# Editing a minibinder against a Kentron acetyltransferase

The target is an acetyltransferase of the isoleucine patch superfamily from unclassified Candidatus Kentron, possibly a single domain of the protein.

Target sequence: MLGNSRLIINGNFEIYPGAHIIIRENAILTLGSGFTNRHLKIRCLHRIDIGHDVAISENVTIWDGDAHEMGYQGYVKMAPVSIGNRVWIGTNVIILKSVTIGDSAVIEAGSVVTRNVPPNSLAAVIPPELLARLRLRPMNHNPALVKRR

Starting binder sequence: MSREERRRLIKEGLQGVVGYMVLKGELPESAEESREYAREVYEEIKRRPDAREKFIRAAILAAVAERDPSISPEQIRRIRLLKEALLEAYERLR

The predicted pose of the binder on its target:
């Protein structure tokens, strides 16, 4: 056995059945508190940090690295993923390397997250009638932060 | 979740508490129960400077969850009741 993989749990984190978590040699996965629904998929090749009071729905995938190396300037195969506190992640969301999801962000189901999500972001399509009830303008939400499936 | 832990989370992140209720299936069962929950939340946070934002975020989370494919039809009905109750409480804020 060479190198050390680490799983660090800093609180109560409930994991539902069907999880598939791989932590490679010298990689670190840190979990705070919250829970994931069924079929969580984590491939931790370097570092993934998940904070406190996180709610993750079904079939979410979190990868901090690529399967293959790419040989161009500025390429990195692995880059850390950080998920903040009080984040809600919908069903079938995919989170890729180098992504930081800020505290209290909401990621709607089916999103592919390839760029950082600022704190308190609402990465979701919000119905116009709800925006009116809340007295919000249409540009207060940002569906362009994530891809839809 | 205990009552004290729920109150702490409401103060720190109402969005998170609502998200927890949705995913764990611990939603109020009726309009009356939804209004009682929303009233409790209102009384707990109405004087906070971030009360308006907390209600906004909770209502938006409910709307997002309503469209999540893993949520059953019965839970969608309850989410809609909670969302309406939260919106009514929000509208009472000045």
């Amino acid at each position: 056995m060479l190198g050390n993989s680490r799983l660090i749990i800093n609180g109560n984190f409930e994991i539902y059945p069907g999880a598939h978590i791989i932590i490679r040699e010298n990689a670190i996965l840190t979990l705070g508190s919250g829970f994931t629904n069924r079929h969580l998929k984590i491939r931790c090749l370097h570092r993934i940090d998940i904070g406190h009071d996180v709610a993750i729905s079904e079939n979410v995938t979190i990868w901090d690295g690529d399967a293959h190396e790419m040989g161009y300037q500025g390429y990195v195969k692995m880059a850390p993923v950080s998920i903040g506190n009080r984040v809600w992640i919908g069903t079938n969301v995919i989170i890729l390397k180098s992504v930081t999801i800020g505290d209290s962000a909401v990621i709607e189901a089916g999103s592919v997250v390839t760029r950082n999500v600022p704190p308190n972001s609402l990465a979701a399509v919000i119905p116009p009638e709800l925006l009116a009830r809340l007295r919000l303008r249409p540009m207060n939400h940002n569906p362009a932060l994530v891809k839809r499936r | 979740m205990s009552r004290e832990e729920r109150r702490r989370l409401i103060k720190e992140g109402l969005q998170g508490v609502v998200g927890y209720m949705v995913l764990k299936g611990e939603l109020p069962e009726s309009a009356e129960e939804s209004r009682e929950y929303a009233r409790e939340v209102y009384e707990e946070i109405k004087r906070r400077p971030d009360a308006r934002e907390k209600f906004i975020r909770a209502a938006i989370l409910a709307a997002v969850a309503e469209r999540d494919p893993s949520i059953s039809p019965e839970q969608i009905r309850r989410i809609r009741l909670l969302k309406e109750a939260l919106l009514e409480a929000y509208e009472r804020l000045r």

All structures and binding effects described here are computer predictions, not measurements.

## Round 1: A65E/E91K

Variant A65E/E91K has far lower predicted affinity than the starting binder, which remains the template for further edits. The variant cannot be placed reliably on the target, so only the old contacts offer clues. Binder Ala65, in helix 4, grazes target Trp88, while binder Glu91, in helix 5, forms a salt bridge with target Arg133. Putting a charge beside an aromatic ring and reversing the charge opposite an arginine could both be costly.

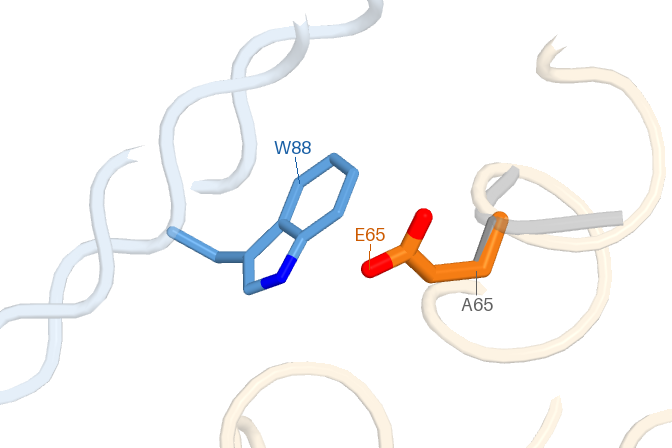
A65E near target Trp88, with the variant overlaid on the earlier pose (old side chain gray, new side chain orange, target residues blue). Dashes in these pictures mark polar contacts in a single prediction; the text follows the consensus of the predictions, so the two can differ.

## Round 2: G16D

Next to the template, the G16D variant is predicted to bind about equally well. Binder Gly16, in helix 2, makes no lasting contact, whereas aspartate reaches target Arg86. The charges are complementary, but no salt bridge forms, which may be why the contact adds little. The edit is not kept.

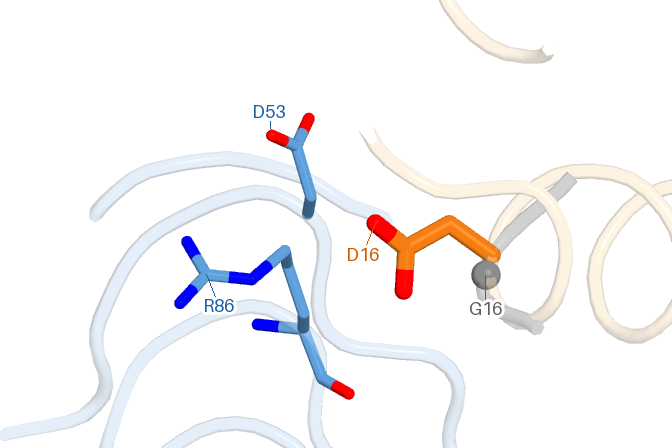
G16D with target Asp53 and Arg86.

## Round 3: K24A

The model estimates that K24A leaves binding essentially unchanged. Binder Lys24, in helix 2, forms a salt bridge with target Glu14 and a hydrogen bond with target Tyr16, and rests against target Phe35. Alanine retains only the Phe35 contact, while binder Tyr20 gains a hydrogen bond to Glu14. The lysine's polar contacts appear dispensable, or at least replaceable. The template stays the same.

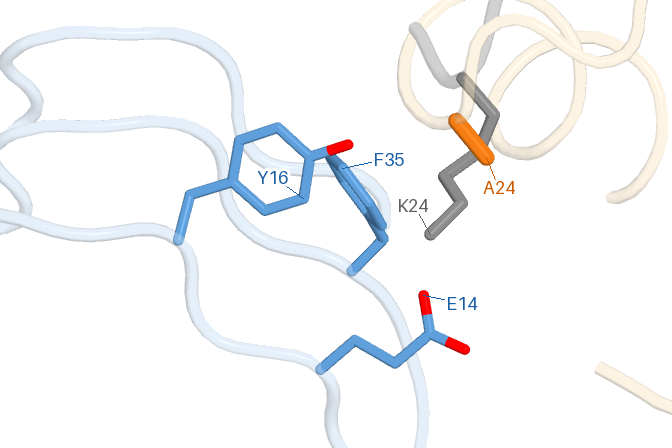
K24A with target Glu14, Tyr16 and Phe35.

## Round 4: Y20F/K24M

Y20F/K24M, compared with the template, is predicted to roughly preserve affinity. Binder residue 20, also in helix 2, loses its contact with target Phe35 on becoming phenylalanine. Binder Met24 touches target Glu14 and Phe35 but lacks the lysine's salt bridge and hydrogen bond. As in round 3, this patch seems tolerant of change. Neither edit is retained.

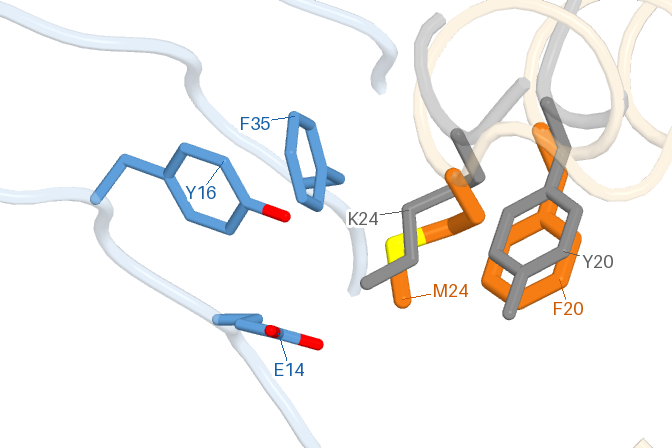
Y20F/K24M with target Glu14, Tyr16 and Phe35.

## Round 5: A59V

Predicted binding strength for the A59V variant is higher than for the template. Binder Ala59, in helix 4, only brushes target Leu130 and Leu134. Valine adds two methyl groups and sits firmly against both leucines. Filling this small hydrophobic gap probably explains the gain, which comes even though binder Gln15 loses contact with target Val106. The variant becomes the template.

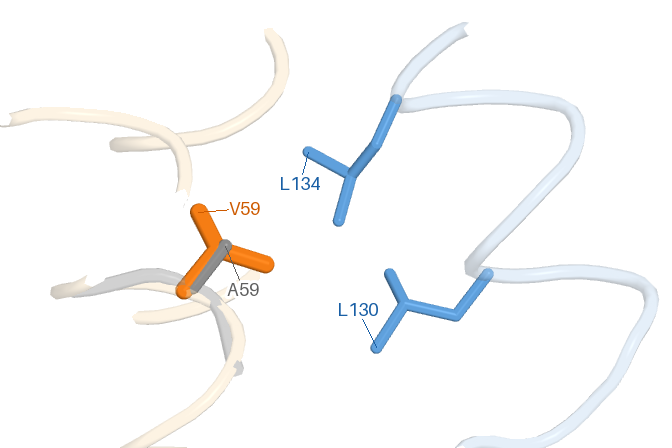
A59V with target Leu130 and Leu134.

## Round 6: Q15M/I60F

Given Q15M/I60F, the model expects diminished binding. Binder Gln15, in helix 2, hydrogen-bonds to the backbone of target Ser104; methionine touches target Ser104 and Val106 but cannot replace that bond. Binder Ile60, in helix 4, nestles among target Leu122, Ile126 and Leu134, and phenylalanine extends this set to Leu136. Elsewhere, contact with target Trp88 is gained by binder Val64 and lost by binder Val22. The missing bond or the bulkier ring may outweigh the added contacts, and both edits are dropped.

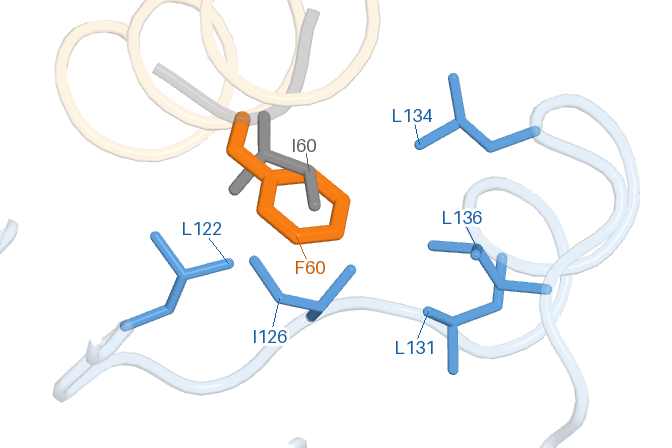
I60F among target Leu122, Ile126, Leu131, Leu134 and Leu136.

## Round 7: V64E/E84G

Variant V64E/E84G has lower predicted affinity than the template. Binder Val64, in helix 4, lies against target Val106 and Glu108. Glutamate keeps these contacts and hydrogen-bonds to the backbone of target Ala109, but brings a negative charge close to Glu108. In binder helix 5, glycine removes the salt bridge from Glu84 to target Arg133 and may loosen the helix. Either edit could account for the decline, and neither is kept.

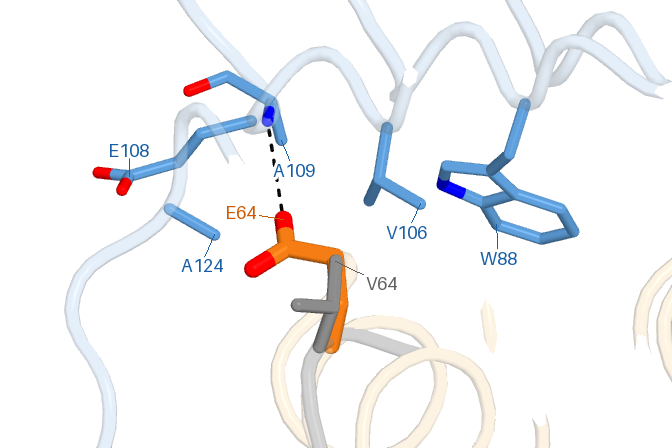
V64E with target Trp88, Val106, Glu108, Ala109 and Ala124.

## Round 8: Y90M

Next to the template, the Y90M variant is predicted to bind worse. Binder Tyr90, in helix 5, both leans on target Leu134 and hydrogen-bonds to its backbone. Methionine preserves the nonpolar contact but has no hydroxyl for the bond. Binder Ile60 and Leu61 also lose touch with target Ile126 and Val106, respectively. This single edit suggests that hydrophobicity alone is not enough here, and Tyr90 stays.

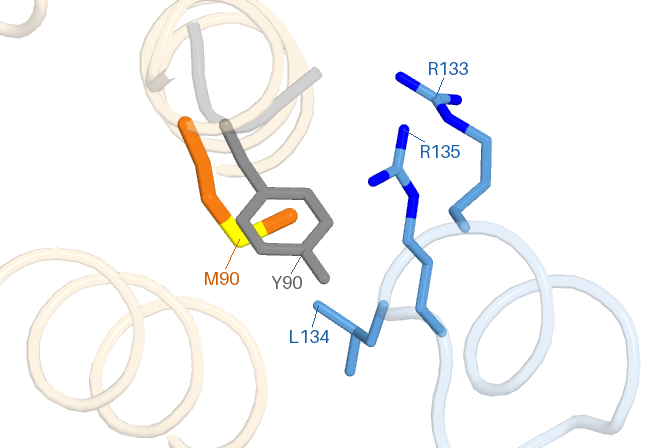
Y90M with target Arg133, Leu134 and Arg135.

## Round 9: G19R/L61F

The model estimates that G19R/L61F boosts binding. Binder Gly19, in helix 2, has only a glancing contact with target Trp88. Arginine reaches much farther, forming a salt bridge with target Asp53, hydrogen-bonding to the backbones of target Asp53 and Val87, and lying along target Arg86. In binder helix 4, Phe61 meets target Trp88 and Val106 as leucine does, but with a broader surface. Binder Lys24 gives up its contacts with target Glu14 and Phe35. The arginine's network is an attractive explanation, though neither edit is tested alone. Both enter the template.

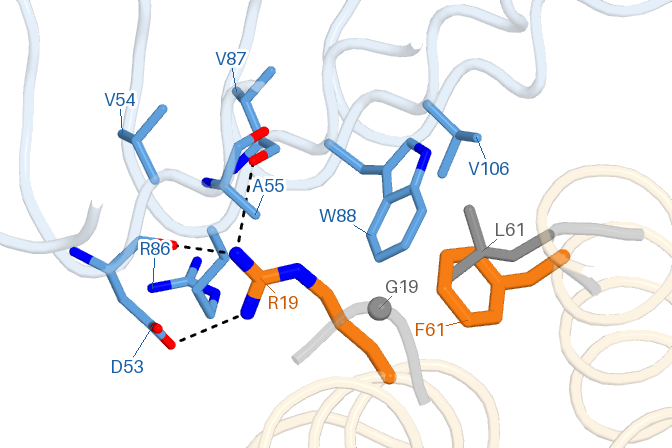
G19R/L61F with target Asp53, Ala55, Arg86, Val87, Trp88 and Val106.

## Round 10: V64A/E91W

V64A/E91W, compared with the template, is predicted to reduce affinity sharply. At binder position 64, alanine is too short to maintain contact with target Val106 and Glu108. Binder Trp91 lies against target Arg133 and Arg135 and makes backbone hydrogen bonds with them, but the salt bridge to Arg133 is gone. The new contacts apparently cannot make up for the lost packing, the lost charge pair, or both. The variant is set aside.

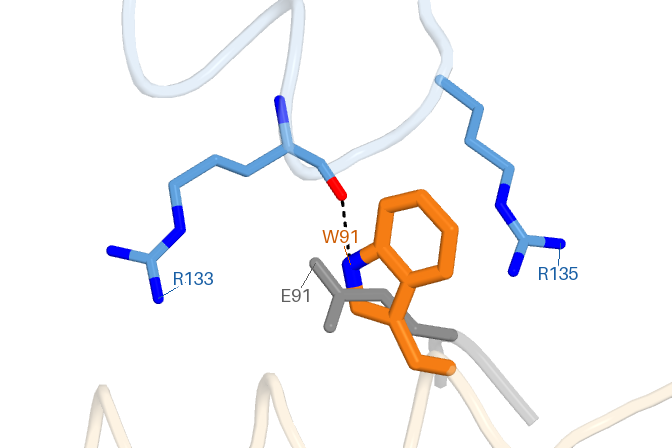
E91W with target Arg133 and Arg135.

## Round 11: L23F/E91N

Predicted binding strength for the L23F/E91N variant falls below the template's. Binder Leu23, in helix 2, spans target Phe35, Ala55 and Trp88, whereas the more rigid phenylalanine touches only Phe35. Neutral asparagine at binder position 91 exchanges the salt bridge with target Arg133 for a hydrogen bond to target Arg135. Binder Leu87 also separates from target Leu130. With contacts lost at both sites, the cause is unresolved, and the template is unchanged.

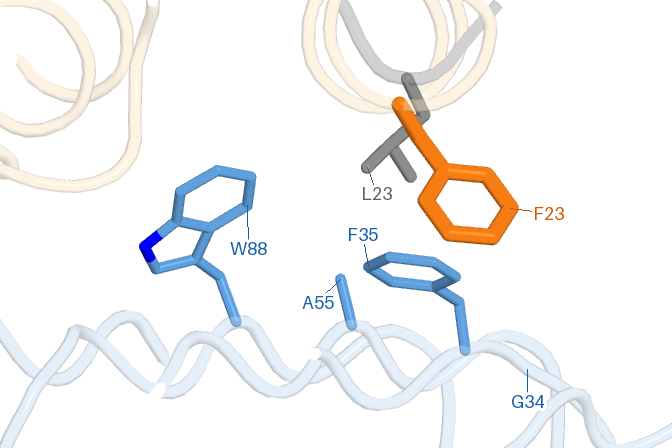
L23F with target Gly34, Phe35, Ala55 and Trp88.

## Round 12: L23F/R57Q

Given L23F/R57Q, the model expects greatly diminished binding. This time binder Phe23 retains target Phe35, Ala55 and Trp88, so lost contacts at that position are not a general explanation. Binder Arg57, in helix 4, hydrogen-bonds to the backbone of target Asn120 and stretches across Asn120 and Leu122. The shorter glutamine only skims target Ser104 and Asn120. Losing the arginine's reach may matter, but binder residues 19, 22 and 61 also shed contacts, and Phe23 could contribute. Neither edit is kept.

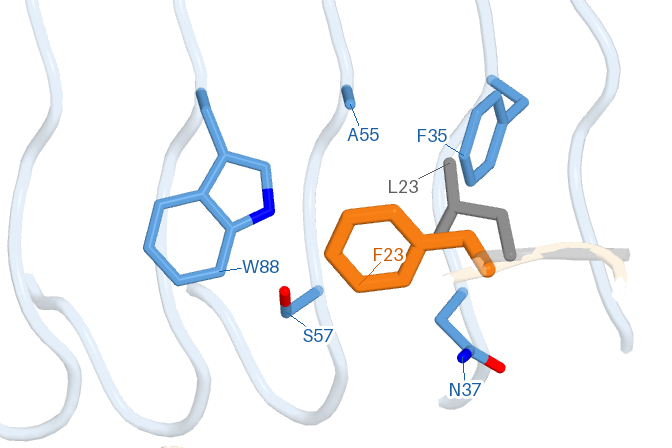
L23F with target Phe35, Asn37, Ala55, Ser57 and Trp88, with the old binder overlaid on the new pose.

## Round 13: Y20K/A65V

Variant Y20K/A65V has higher predicted affinity than the template. Binder Tyr20 no longer has a stable contact in the template, and lysine there just reaches target Asp53. Binder Ala65 now rests on target Trp88, as does the valine replacing it. Binder Glu12 also ceases to lie near the like-charged Asp53. A friendlier charge environment or fuller coverage of the tryptophan could help, but these modest contact changes do not settle the matter. Both edits join the template.

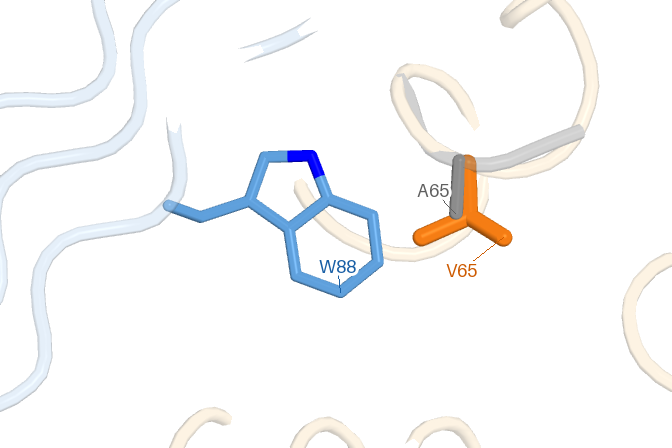
A65V with target Trp88.

## Round 14: G16D

Next to the current template, the G16D variant is predicted to bind worse. Binder Asp16 makes only a faint contact with target Arg86, where glycine has none, and binder Arg67 loses contact with target Pro127. The same edit is neutral in round 2, so its effect depends on the background. An acid may be less welcome now that binder Arg19 engages target Asp53 and Arg86, though the contacts show no direct conflict. Gly16 stays.

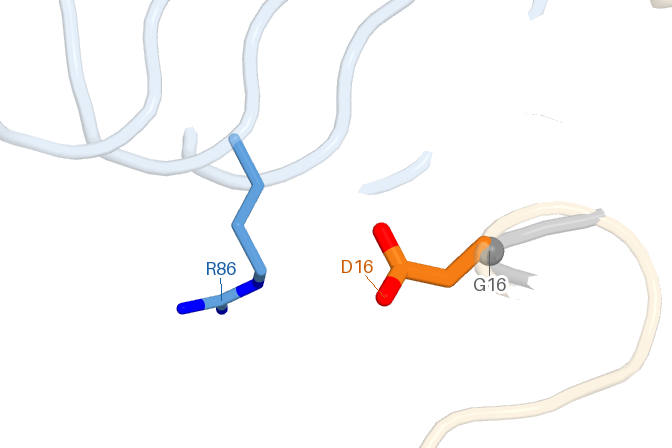
G16D with target Arg86.

## Round 15: V65M/E91W

The model estimates that V65M/E91W weakens binding greatly. Binder Met65 still touches target Trp88, but the binder's loop residue Ile71 no longer does, hinting that the longer side chain disturbs local packing. Binder Trp91 lies against target Arg133 and hydrogen-bonds to its backbone, again without a salt bridge. Binder Arg52 and Val64 also lose contacts with target Arg135 and Val106, respectively. Both variants containing E91W show large predicted losses, but each carries a second edit. The template stands.

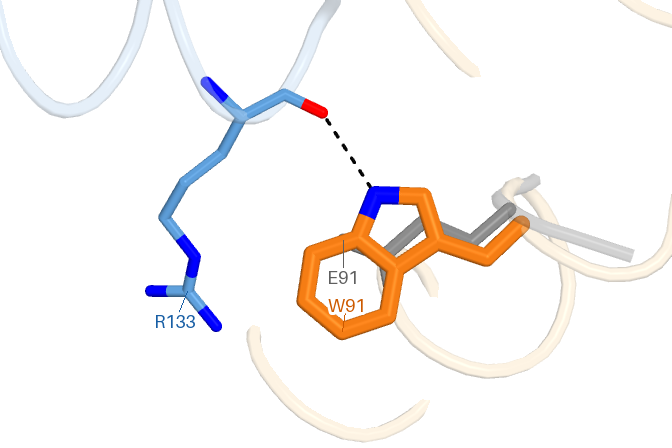
E91W with target Arg133.

## Round 16: V22S/E88V

V22S/E88V, compared with the template, is predicted to reduce affinity substantially. Binder Val22, in helix 2, lies against target Trp88, a contact that the small, polar serine loses. Binder position 88, in helix 5, only grazes target Arg133, whether it holds glutamate or valine. Binder Arg52, Arg67 and Ile71 lose contacts too, the last with target Trp88. Uncovering the tryptophan is a plausible cause, although removing an acid near Arg133 may also count. Both edits are discarded.

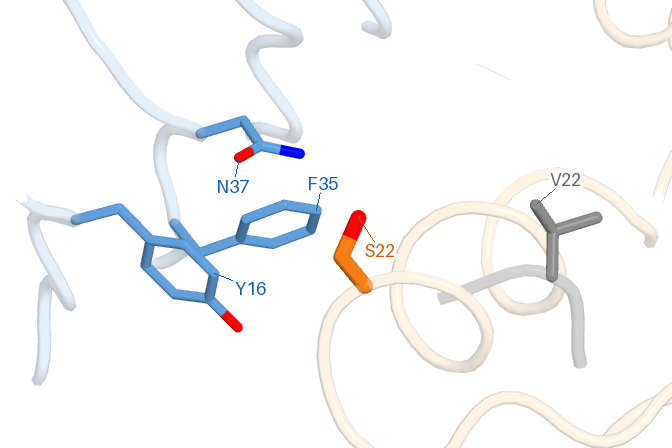
V22S with target Tyr16, Phe35 and Asn37, with the old binder overlaid on the new pose.

## Round 17: V59M/E84A

Predicted binding strength for the V59M/E84A variant is lower than for the template. Binder Met59 touches target Leu134 but misses Leu130, while valine meets both. Binder Ala84 cannot form the salt bridge with target Arg133. Nearby, binder Ile60 loses target Leu134 and binder Leu87 loses target Leu130. Alanine suits a helix, so the missing salt bridge is a more likely common factor with round 7 than helix loosening, though methionine may also fit poorly. Neither edit is carried forward.

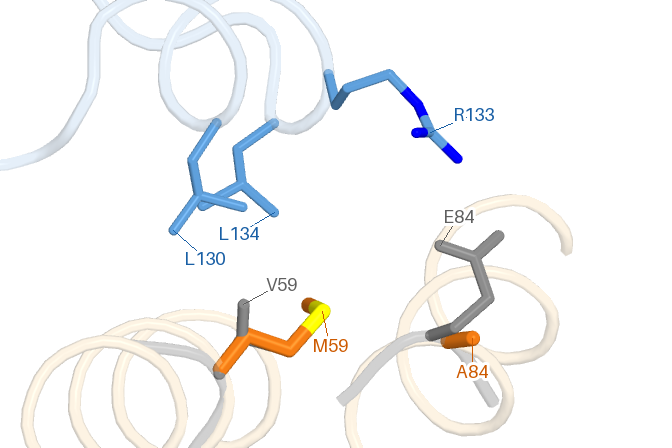
V59M/E84A with target Leu130, Arg133 and Leu134.

## Round 18: R19K/E91Q

Given R19K/E91Q, the model expects diminished binding. Binder Arg19 forms a salt bridge with target Asp53 and hydrogen-bonds to the backbones of target Asp53, Arg86 and Val87. Lysine keeps only the Asp53 backbone bond and moves against target Trp88; its single amino group seems unable to replace the branched guanidinium. Binder Gln91 resembles glutamate in shape but lacks its charge, and only brushes target Arg133 and Arg135. Both conservative edits thus remove a salt bridge, and the template is retained.

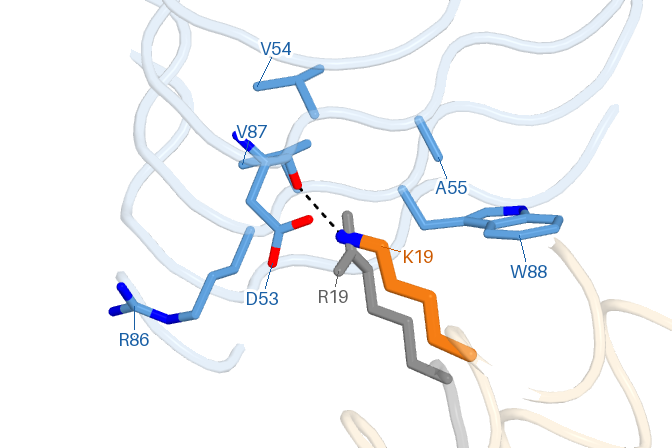
R19K with target Asp53, Val54, Ala55, Arg86, Val87 and Trp88.

## The final design

The best design is the template from round 13, carrying G19R/Y20K/A59V/L61F/A65V. It is predicted to bind far better than the starting binder, and its interface is modelled with confidence.

Final binder sequence: MSREERRRLIKEGLQGVVRKMVLKGELPESAEESREYAREVYEEIKRRPDAREKFIRAVIFAAVVERDPSISPEQIRRIRLLKEALLEAYERLR

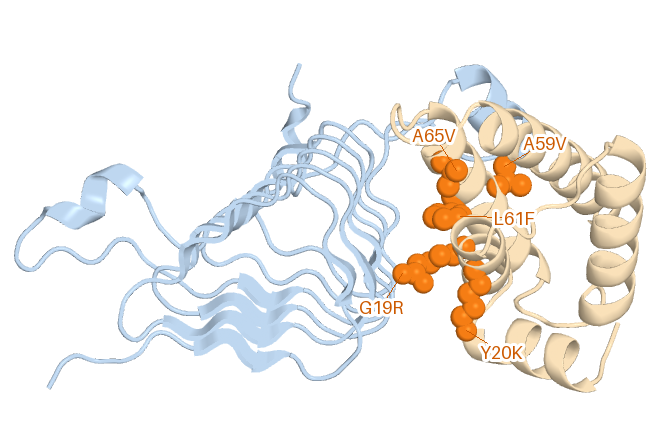
The final complex, with the target in pale blue, the binder in pale orange and side chains that differ from the start as orange spheres.

## What this target wants from a binder

The predictions favor close hydrophobic packing on two patches. Around target Trp88, Phe35 and Val106, the binder supplies Val22, Leu23, Phe61, Val64, Val65 and Ile71. Around target Leu122, Ile126, Leu130, Leu134 and Leu136, it supplies Ile56, Val59, Ile60, Leu87 and Tyr90. Fit appears to matter more than bulk: valine is favored at binder positions 59 and 65, while variants with methionine there, or phenylalanine at 23 or 60, fare worse.

Among polar contacts, the predictions favor binder Arg19 opposite target Asp53, binder Glu84 and Glu91 opposite target Arg133, and binder Arg57 and Tyr90 bonded to the target backbone at Asn120 and Leu134. Binder loop residues 68 to 70 also meet target Thr91, but go untested. Binder positions 20 and 24 seem more forgiving.

The predictions argue against removing either glutamate facing target Arg133, shortening binder Arg57, shrinking binder Val22 or Val64, or placing acids at binder positions 64 and 65 and, in the final background, 16. Most of this advice rests on paired edits; only the benefit of Val59, the value of Tyr90, the tolerance at position 24 and the background dependence of Asp16 come from edits modelled alone.